Mutating a nanobody against a Micromonospora anti-sigma factor antagonist

The target is an anti-sigma factor antagonist from Micromonospora: MSVVGDRFVSMEQRDDRLHMEITVADHAVEMRATGEVDIATVGAFRSALWAAPARPALRLDLSGVSLLSAAGVRALVAAHLRVRARGGELVLLRPDPVVERVLRATGLHRVIPIVDPCSDRELVPC

The starting nanobody, numbered sequentially rather than by an antibody scheme: DVQLVESGGGLVQPGGSLRLSCAASESIAGIFFIAWYRQGPGEQRELVAVIYSDGGTEYADSVKGRFTISRDNAKNMVYLLMSNLRPEDTAVYYCNRTAGAPWGQGTQVTVSS

Here is the predicted structure of the unmutated complex.
Amino acid sequence: MSVVGDRFVSMEQRDDRLHMEITVADHAVEMRATGEVDIATVGAFRSALWAAPARPALRLDLSGVSLLSAAGVRALVAAHLRVRARGGELVLLRPDPVVERVLRATGLHRVIPIVDPCSDRELVPC
Amino acid sequence: DVQLVESGGGLVQPGGSLRLSCAASESIAGIFFIAWYRQGPGEQRELVAVIYSDGGTEYADSVKGRFTISRDNAKNMVYLLMSNLRPEDTAVYYCNRTAGAPWGQGTQVTVSS
């Protein structure tokens, strides 16, 4: 038994309202967010976005996000501004309709690219 | 289109202070965020500070505790108060609302002994 090692602990269960997955490749950082982004979880959301190493693209998959609070929108703004100022591009992938409505109401859809591939919108293959 | 014009730069000694101004051509009351950036010699442009319409702020780690962003909606102004300036703060400073073109002329800040 390792006293200093983490036991298996479902931190995602305690914070099951948000889980972040990150994969770093040469030309892109791929991120997936799952759960809710609100005042209680936005710290983890922001930290993951800021920790992303510089790459030409930062791709954030929002398909698992059911709630995006005003604090979450601010985290996206700051990430976008940081990445764009360095010559990169933040891209938002597959936001749920509820989240997409928030992005539209705040105007971020005109600032941050949102990608929803054609095949995902068709009931049959494009 | 809201045009943003930077001013207030200058030559200052290390440890000194400057206040930069960002004058907007239209009301800023409805603008969700405005930010300051800087670009040092041979460097990429970096985000310095963001101010949101509700008064919330965000800062780069390199300037936290030394810089303060603020806005005055009545005057259509955004300010960057820079204190305890260091040589590495030498840059052209820009304000911008989209992090994209067009960029203003910027205002030069030079910190030199």
């Amino acid at each position: 038994m390792s006293v200093v090692g983490d036991r298996f602990v479902s931190m995602e269960q305690r914070d099951d309202r948000l889980h972040m997955e990150i994969t770093v490749a040469d030309h892109a950082v791929e991120m997936r967010a799952t759960g809710e982004v609100d005042i209680a979880t936005v710290g983890a959301f922001r930290s993951a976005l800021w920790a992303a190493p510089a790459r030409p693209a930062l791709r954030l998959d929002l398909s698992g996000v059911s709630l995006l609070s005003a604090a979450g929108v601010r985290a996206l703004v700051a990430a976008h501004l940081r990445v764009r100022a360095r010559g990169g591009e933040l891209v938002l992938l597959r936001p749920d309709p509820v989240v997409e409505r928030v992005l539209r109401a705040t105007g971020l859809h005109r600032v941050i690219p949102i990608v929803d591939p054609c095949s995902d919108r068709e009931l049959v293959p494009c | 289109d809201v045009q943003l014009v930077e001013s207030g730069g200058g030559l200052v000694q290390p440890g000194g202070s400057l206040r930069l101004s960002c004058a907007a051509s239209e009301s800023i009351a409805g603008i969700f965020f405005i930010a300051w950036y800087r670009q040092g010699p041979g460097e990429q442009r970096e985000l310095v500070a963001v101010i949101y319409s509700d008064g919330g702020t965000e800062y780069a780690d390199s300037v936290k505790g030394r810089f303060t962003i603020s806005r005055d909606n009545a005057k259509n102004m955004v300010y960057l108060l820079m204190s305890n300036l260091r040589p590495e703060d030498t840059a052209v400073y820009y304000c911008n609302r989209t992090a994209g073109a067009p960029w203003g002329q910027g205002t030069q800040v030079t910190v030199s002994s």

All structures and binding outcomes here are computational predictions, and none has been measured.

Tighter or looser binding after p.Phe32Leu and p.Glu58Gly? The binder's Phe32 rests against target Val73 and Leu108, while its Glu58 forms a salt bridge with target Arg46 and touches Ala78. Much looser, the prediction says, with no reliable placement of the nanobody. Shrinking a hydrophobic contact while removing a charge pair probably costs too much.

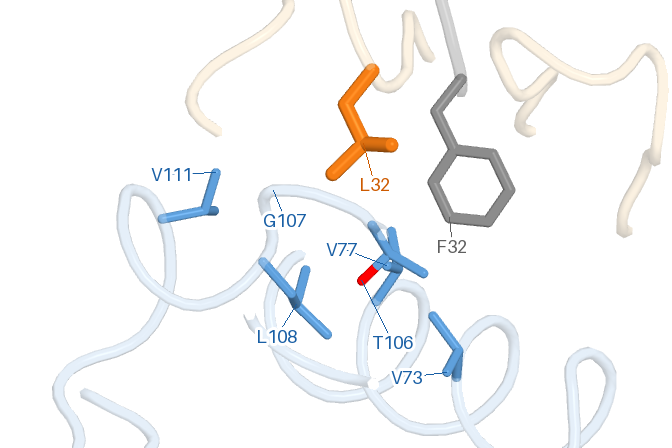
The p.Phe32Leu site, with the old side chain gray, the new one orange and target residues, including Val73 and Leu108, blue. Each close-up shows one of several predicted models, with close polar atoms joined by dashes; the discussion ignores those that don't recur across predictions.

What's the verdict on p.Tyr52Leu with p.Glu58Lys? In CDR2, Tyr52 lies against target Arg74 and Val77 and hydrogen-bonds to the Arg74 backbone, while Glu58 pairs with target Arg46. Strongly unfavourable, with weaker predicted binding and an uncertain pose. Lysine may repel Arg46, and leucine lacks the ring's broad face.

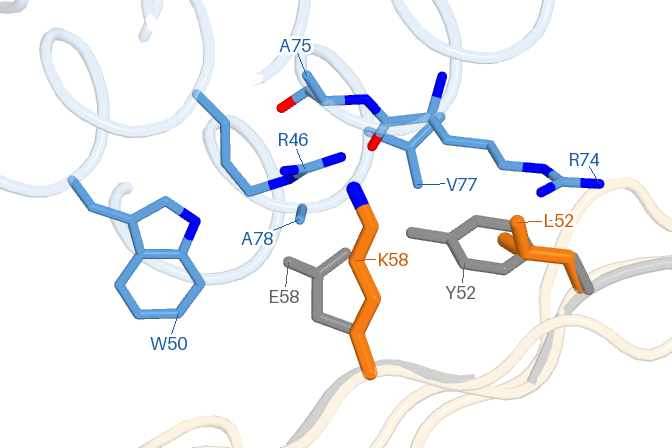
Mutations p.Tyr52Leu and p.Glu58Lys, overlaid on the earlier pose near target Arg46, Arg74 and Val77.

Do p.Tyr52Gln and p.Glu58Tyr, replacing the same ring and acid, disrupt association with the target? Yes, predicted association is severely disrupted, and no dependable complex emerges. Polar glutamine is probably a poor partner for target Val77, and tyrosine cannot supply the salt bridge.

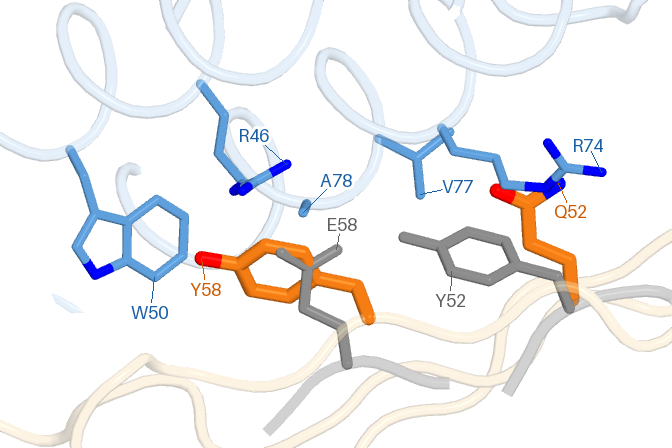
Mutations p.Tyr52Gln and p.Glu58Tyr near target Arg46, Arg74 and Val77.

Tighter or looser after p.Tyr52Phe and p.Gly56Gln? Tyr52 has its hydrogen bond to target Arg74, whereas Gly56 has no steady partner. Much tighter in the model, and this variant replaces the starting design as the incumbent, the best so far. Phe52 loses the hydrogen bond but stays against Arg74 and Val77, and Gln56 also leans on Arg74. The binder's Asp54 loses its salt bridge to Arg74, and its Tyr37 leaves target Leu81. Added packing may outweigh these losses, though neither mutation can be credited alone.

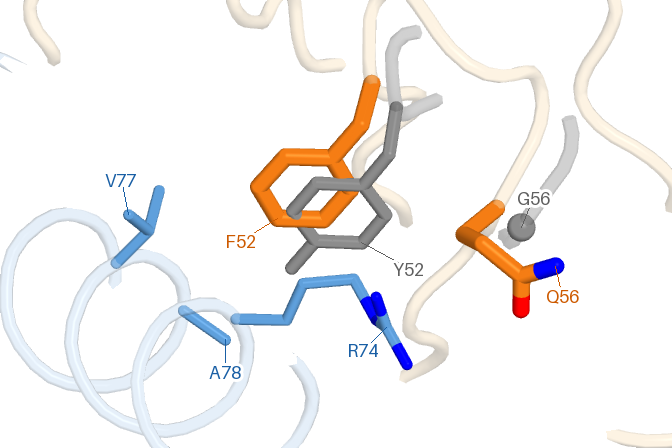
Mutations p.Tyr52Phe and p.Gly56Gln with target Arg74, Val77 and Ala78.

What's the verdict on p.Ala35Ser and p.Tyr59Ile? Ala35 only grazes target Leu81, as Tyr59 does target Trp50. Unfavourable, with far weaker predicted binding. Ser35 still brushes Leu81, and Ile59 makes no lasting contact. Such small contact changes do not explain the loss.

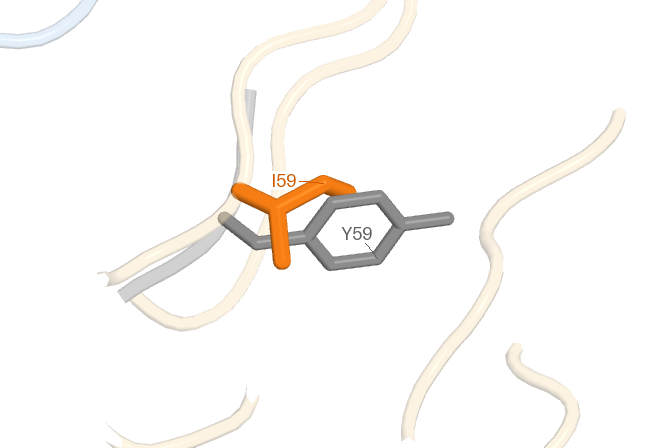
The p.Tyr59Ile site, with no target residue near enough to draw.

Do p.Phe33Tyr and p.Ala99Pro disrupt association? Phe33 sits against target Val77 and Leu81, and Ala99, in CDR3, against target Leu81, Arg84 and Ala85. Yes, association is predicted to weaken. Tyr33 keeps both partners, but Pro99 loses Ala85, and the binder's Thr98 loses its backbone hydrogen bond to Arg84, although the Asp54 bridge returns. Proline may constrain the loop, or the added hydroxyl may suit a hydrophobic patch poorly.

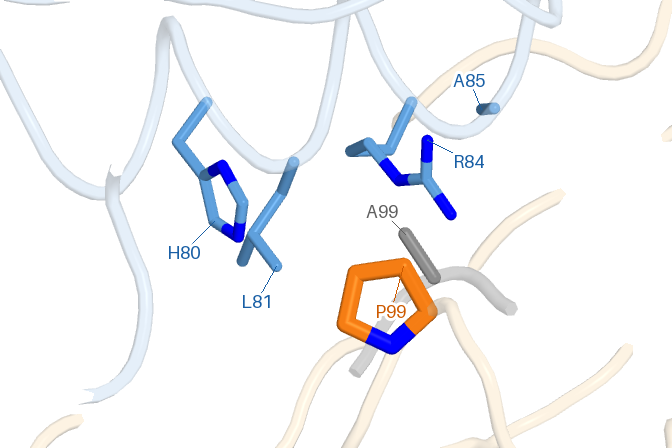
Mutation p.Ala99Pro beside target Leu81, Arg84 and Ala85.

Tighter or looser after p.Gln56Tyr and p.Gly100Asp? Gln56 lies along target Arg74, and Gly100 scarcely reaches target Arg84. Looser, by prediction. Tyr56 keeps the Arg74 contact, Asp100 forms a salt bridge with Arg84, and the Asp54 bridge returns, yet Thr98 loses its hydrogen bond. The new acid may draw Arg84 away from the binder's backbone, and exposed charge pairs often gain little because water competes for them.

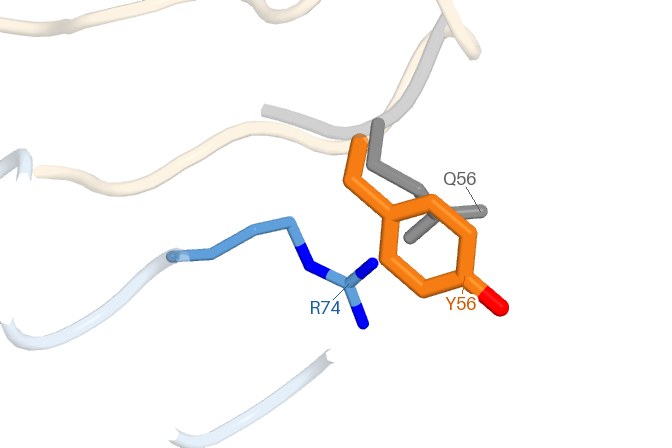
Mutation p.Gln56Tyr beside target Arg74.

What's the verdict on p.Thr98Gly and p.Ala99Asp? The Thr98 backbone holds target Arg84, and Ala99 nestles among target Leu81, Arg84 and Ala85. Very unfavourable for computed binding. Gly98 merely skims target His80 and Leu81, and Asp99 has no steady contact, though Asp54 regains its bridge. Glycine probably loosens the loop, while aspartate puts charge where a methyl group fitted.

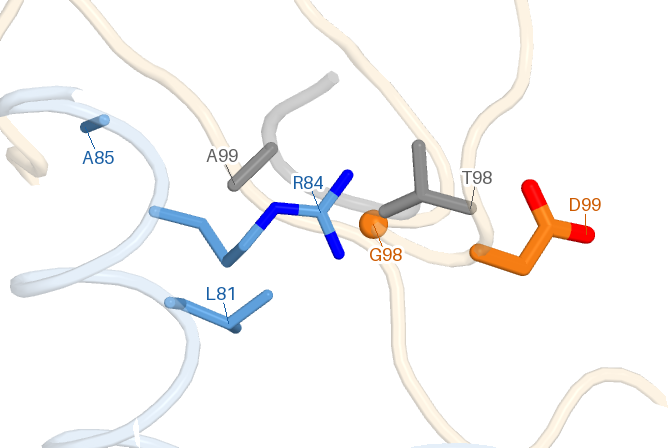
Mutations p.Thr98Gly and p.Ala99Asp with target Leu81, Arg84 and Ala85.

Do p.Glu58Tyr and p.Thr98Tyr disrupt association? In the incumbent, Glu58 pairs with target Arg46 and touches Arg74 and Ala78, while Thr98 bonds to target Arg84. Yes, modelled association suffers badly, and the nanobody cannot be placed with confidence. Losing the acid is a plausible cause, but a bulky ring in CDR3 may contribute.

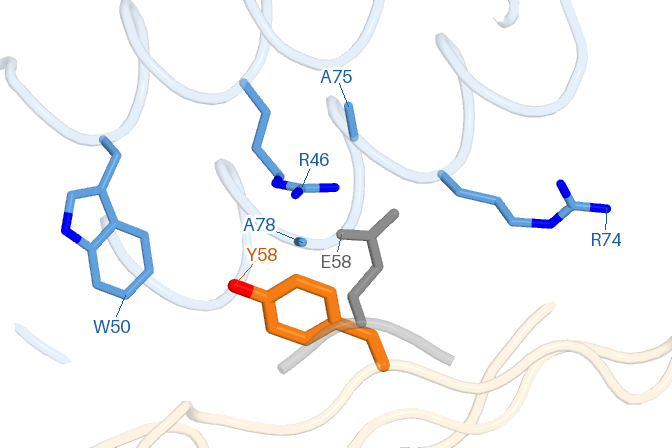
Mutation p.Glu58Tyr near target Arg46, Arg74 and Ala78.

Tighter or looser after p.Phe52Asn and p.Asp54Pro? Phe52 covers target Arg74 and Val77, while Asp54 only brushes Arg74. Far looser is the prediction, with no trustworthy pose. Small, polar asparagine probably cannot replace the ring, and proline may distort CDR2.

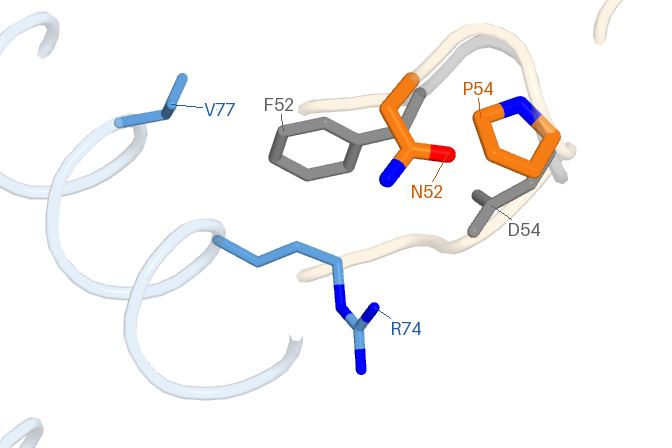
Mutations p.Phe52Asn and p.Asp54Pro, overlaid on the earlier pose beside target Arg74 and Val77.

What's the verdict on p.Gln56Gly and p.Ala99Gly? Gln56 touches target Arg74, and Ala99 touches target Leu81, Arg84 and Ala85. Neutral: predicted binding is about unchanged, and the incumbent stays. Gly56 hardly reaches Arg74, but Asp54 bridges to it again, and the Gly99 backbone hydrogen-bonds to Arg84. The binder's Gln44 loses its hydrogen bond to the target's Arg86 backbone, and its Val50 leaves target Ala78. Gains and losses seem to cancel, suggesting that neither replaced side chain is essential.

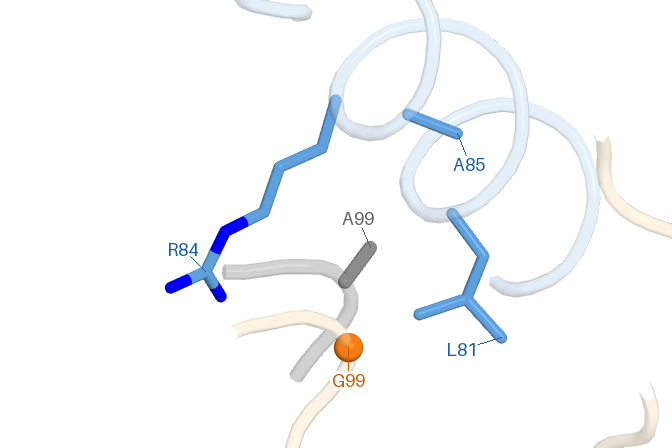
Mutation p.Ala99Gly with target Leu81, Arg84 and Ala85.

Do p.Phe52Glu and p.Tyr59Leu disrupt association? Phe52 presses on target Arg74 and Val77, and Tyr59 grazes target Trp50. Yes, severely in the prediction, which leaves the pose unresolved. An acid near arginine may look attractive, but it probably serves Val77 poorly, and the change at 59 may add its own cost.

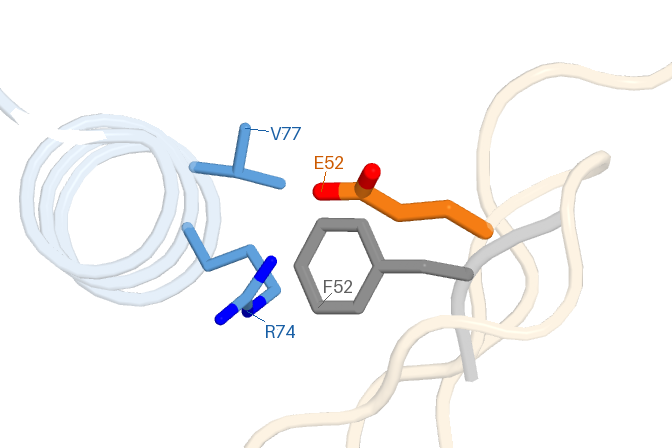
Mutation p.Phe52Glu beside target Arg74 and Val77.

Tighter or looser when p.Phe52Glu comes with p.Asp54Thr instead? This trial replaces the same ring and an acid at the fringe of target Arg74. Much looser as computed, again without a credible pose. Tyr59 is intact here, which strengthens the suspicion that losing Phe52 is costly.

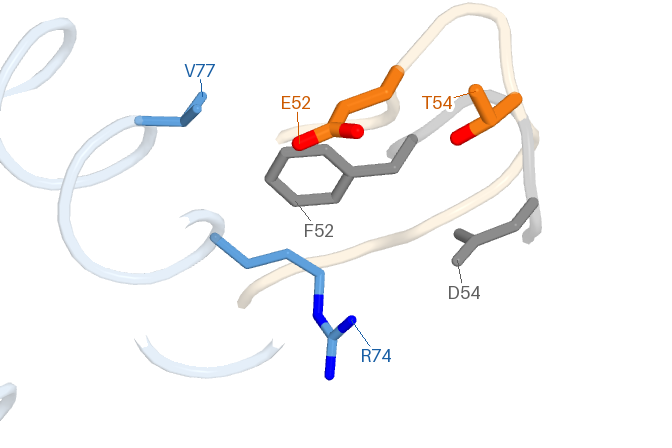
Mutations p.Phe52Glu and p.Asp54Thr with target Arg74 and Val77.

What's the verdict on p.Tyr59Phe and p.Arg97His? The old residues make only glancing contact with target Trp50 and Leu81, respectively. Unfavourable, with far weaker binding expected. Phe59 still grazes Trp50, and His97 has no stable partner. Elsewhere in the binder, Gln44 loses its hydrogen bond, Val50 leaves target Ala78, Asp54 regains its bridge, and the backbone bond to target Arg84 passes from Thr98 to Ala99. Similar shifts accompany the neutral glycine pair, so the cause may instead lie in how these residues support the nanobody's own shape.

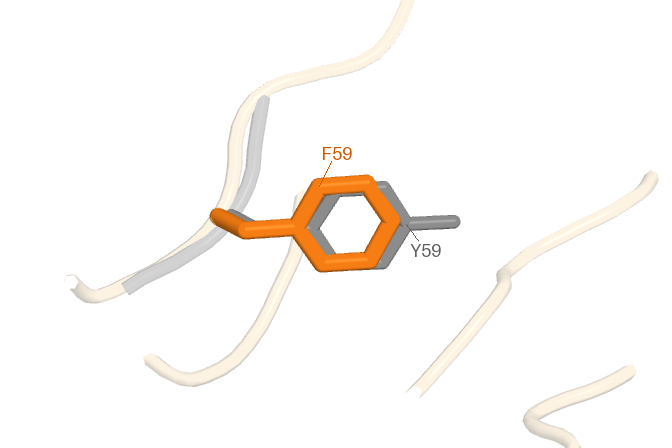
The p.Tyr59Phe site, with no target residue close enough to show.

Do p.Gln56Tyr and p.Ala99Tyr disrupt association? Gln56 rests on target Arg74, and Ala99 fits against target Leu81, Arg84 and Ala85. Yes, predicted association falls sharply, with no convincing bound arrangement. The earlier variant carrying Tyr56 keeps its pose, so crowding at 99 is the likelier cause.

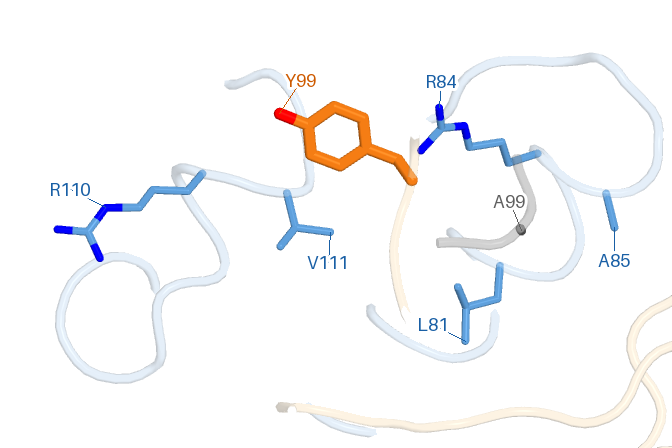
Mutation p.Ala99Tyr, overlaid on the earlier pose near target Leu81, Arg84 and Ala85.

Tighter or looser after p.Phe32Trp and p.Glu58Asp? In the incumbent, Phe32 only skims target Val77 and Thr106, while Glu58 pairs with target Arg46 and touches Arg74 and Ala78. Tighter, as predicted by the model, making this the new incumbent. Trp32 spreads across target Val73, Val77, Thr106 and Leu108, and Asp58 keeps the Arg46 bridge and the Ala78 contact. The binder's Asp54 bridges to Arg74 again, while its Val50 leaves Ala78. The larger ring probably fills the hydrophobic patch better while the shorter acid preserves the charge pair, but their contributions are not separated.

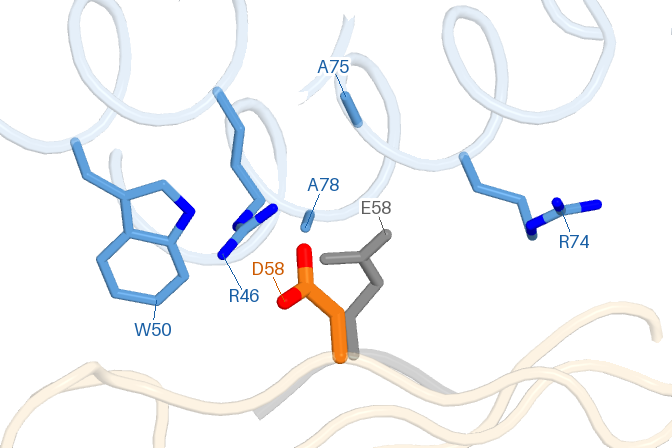
Mutation p.Glu58Asp near target Arg46, Arg74 and Ala78.

The best design overall carries p.Phe32Trp, p.Tyr52Phe, p.Gly56Gln and p.Glu58Asp, and is predicted to bind far better than the start: DVQLVESGGGLVQPGGSLRLSCAASESIAGIWFIAWYRQGPGEQRELVAVIFSDGQTDYADSVKGRFTISRDNAKNMVYLLMSNLRPEDTAVYYCNRTAGAPWGQGTQVTVSS

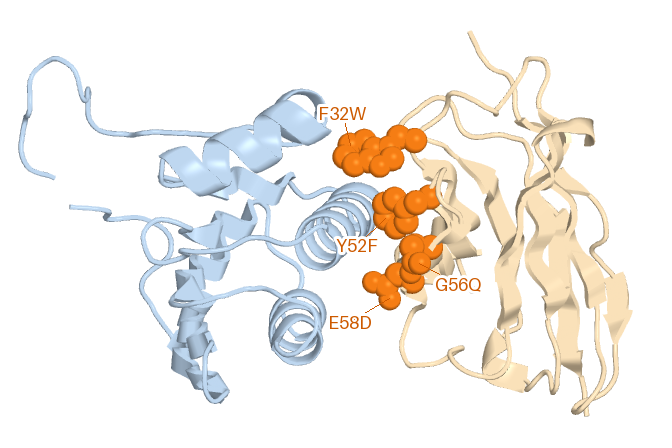
The final complex, with the target pale blue, the binder pale orange and side chains that differ from the start as orange spheres.

On this largely helical target surface, the predictions favour hydrophobic packing bordered by polar partners for the arginines. That means aromatic rings at binder positions 32, 33 and 52: tryptophan over target Val73 and Leu108, phenylalanine over Val77, Leu81 and Val111, and phenylalanine against Arg74 and Val77. The binder's Tyr37, Leu47 and Val50, never varied, extend the packing around target Leu81 and Ala85. At the edges, the predictions favour an acid at binder position 58 for target Arg46, and a small residue at 99 that lets the CDR3 backbone reach target Arg84. Position 56 appears more forgiving.

Because the mutations come in pairs, the warnings are inferences. The predictions disfavour removing the ring at 52 or the acid at 58, placing bulk, charge or proline at 99, and disturbing lightly contacting binder residues such as Tyr59. An extra salt bridge is no assurance of improvement, since the one from binder Asp54 to target Arg74 appears in better and worse designs alike.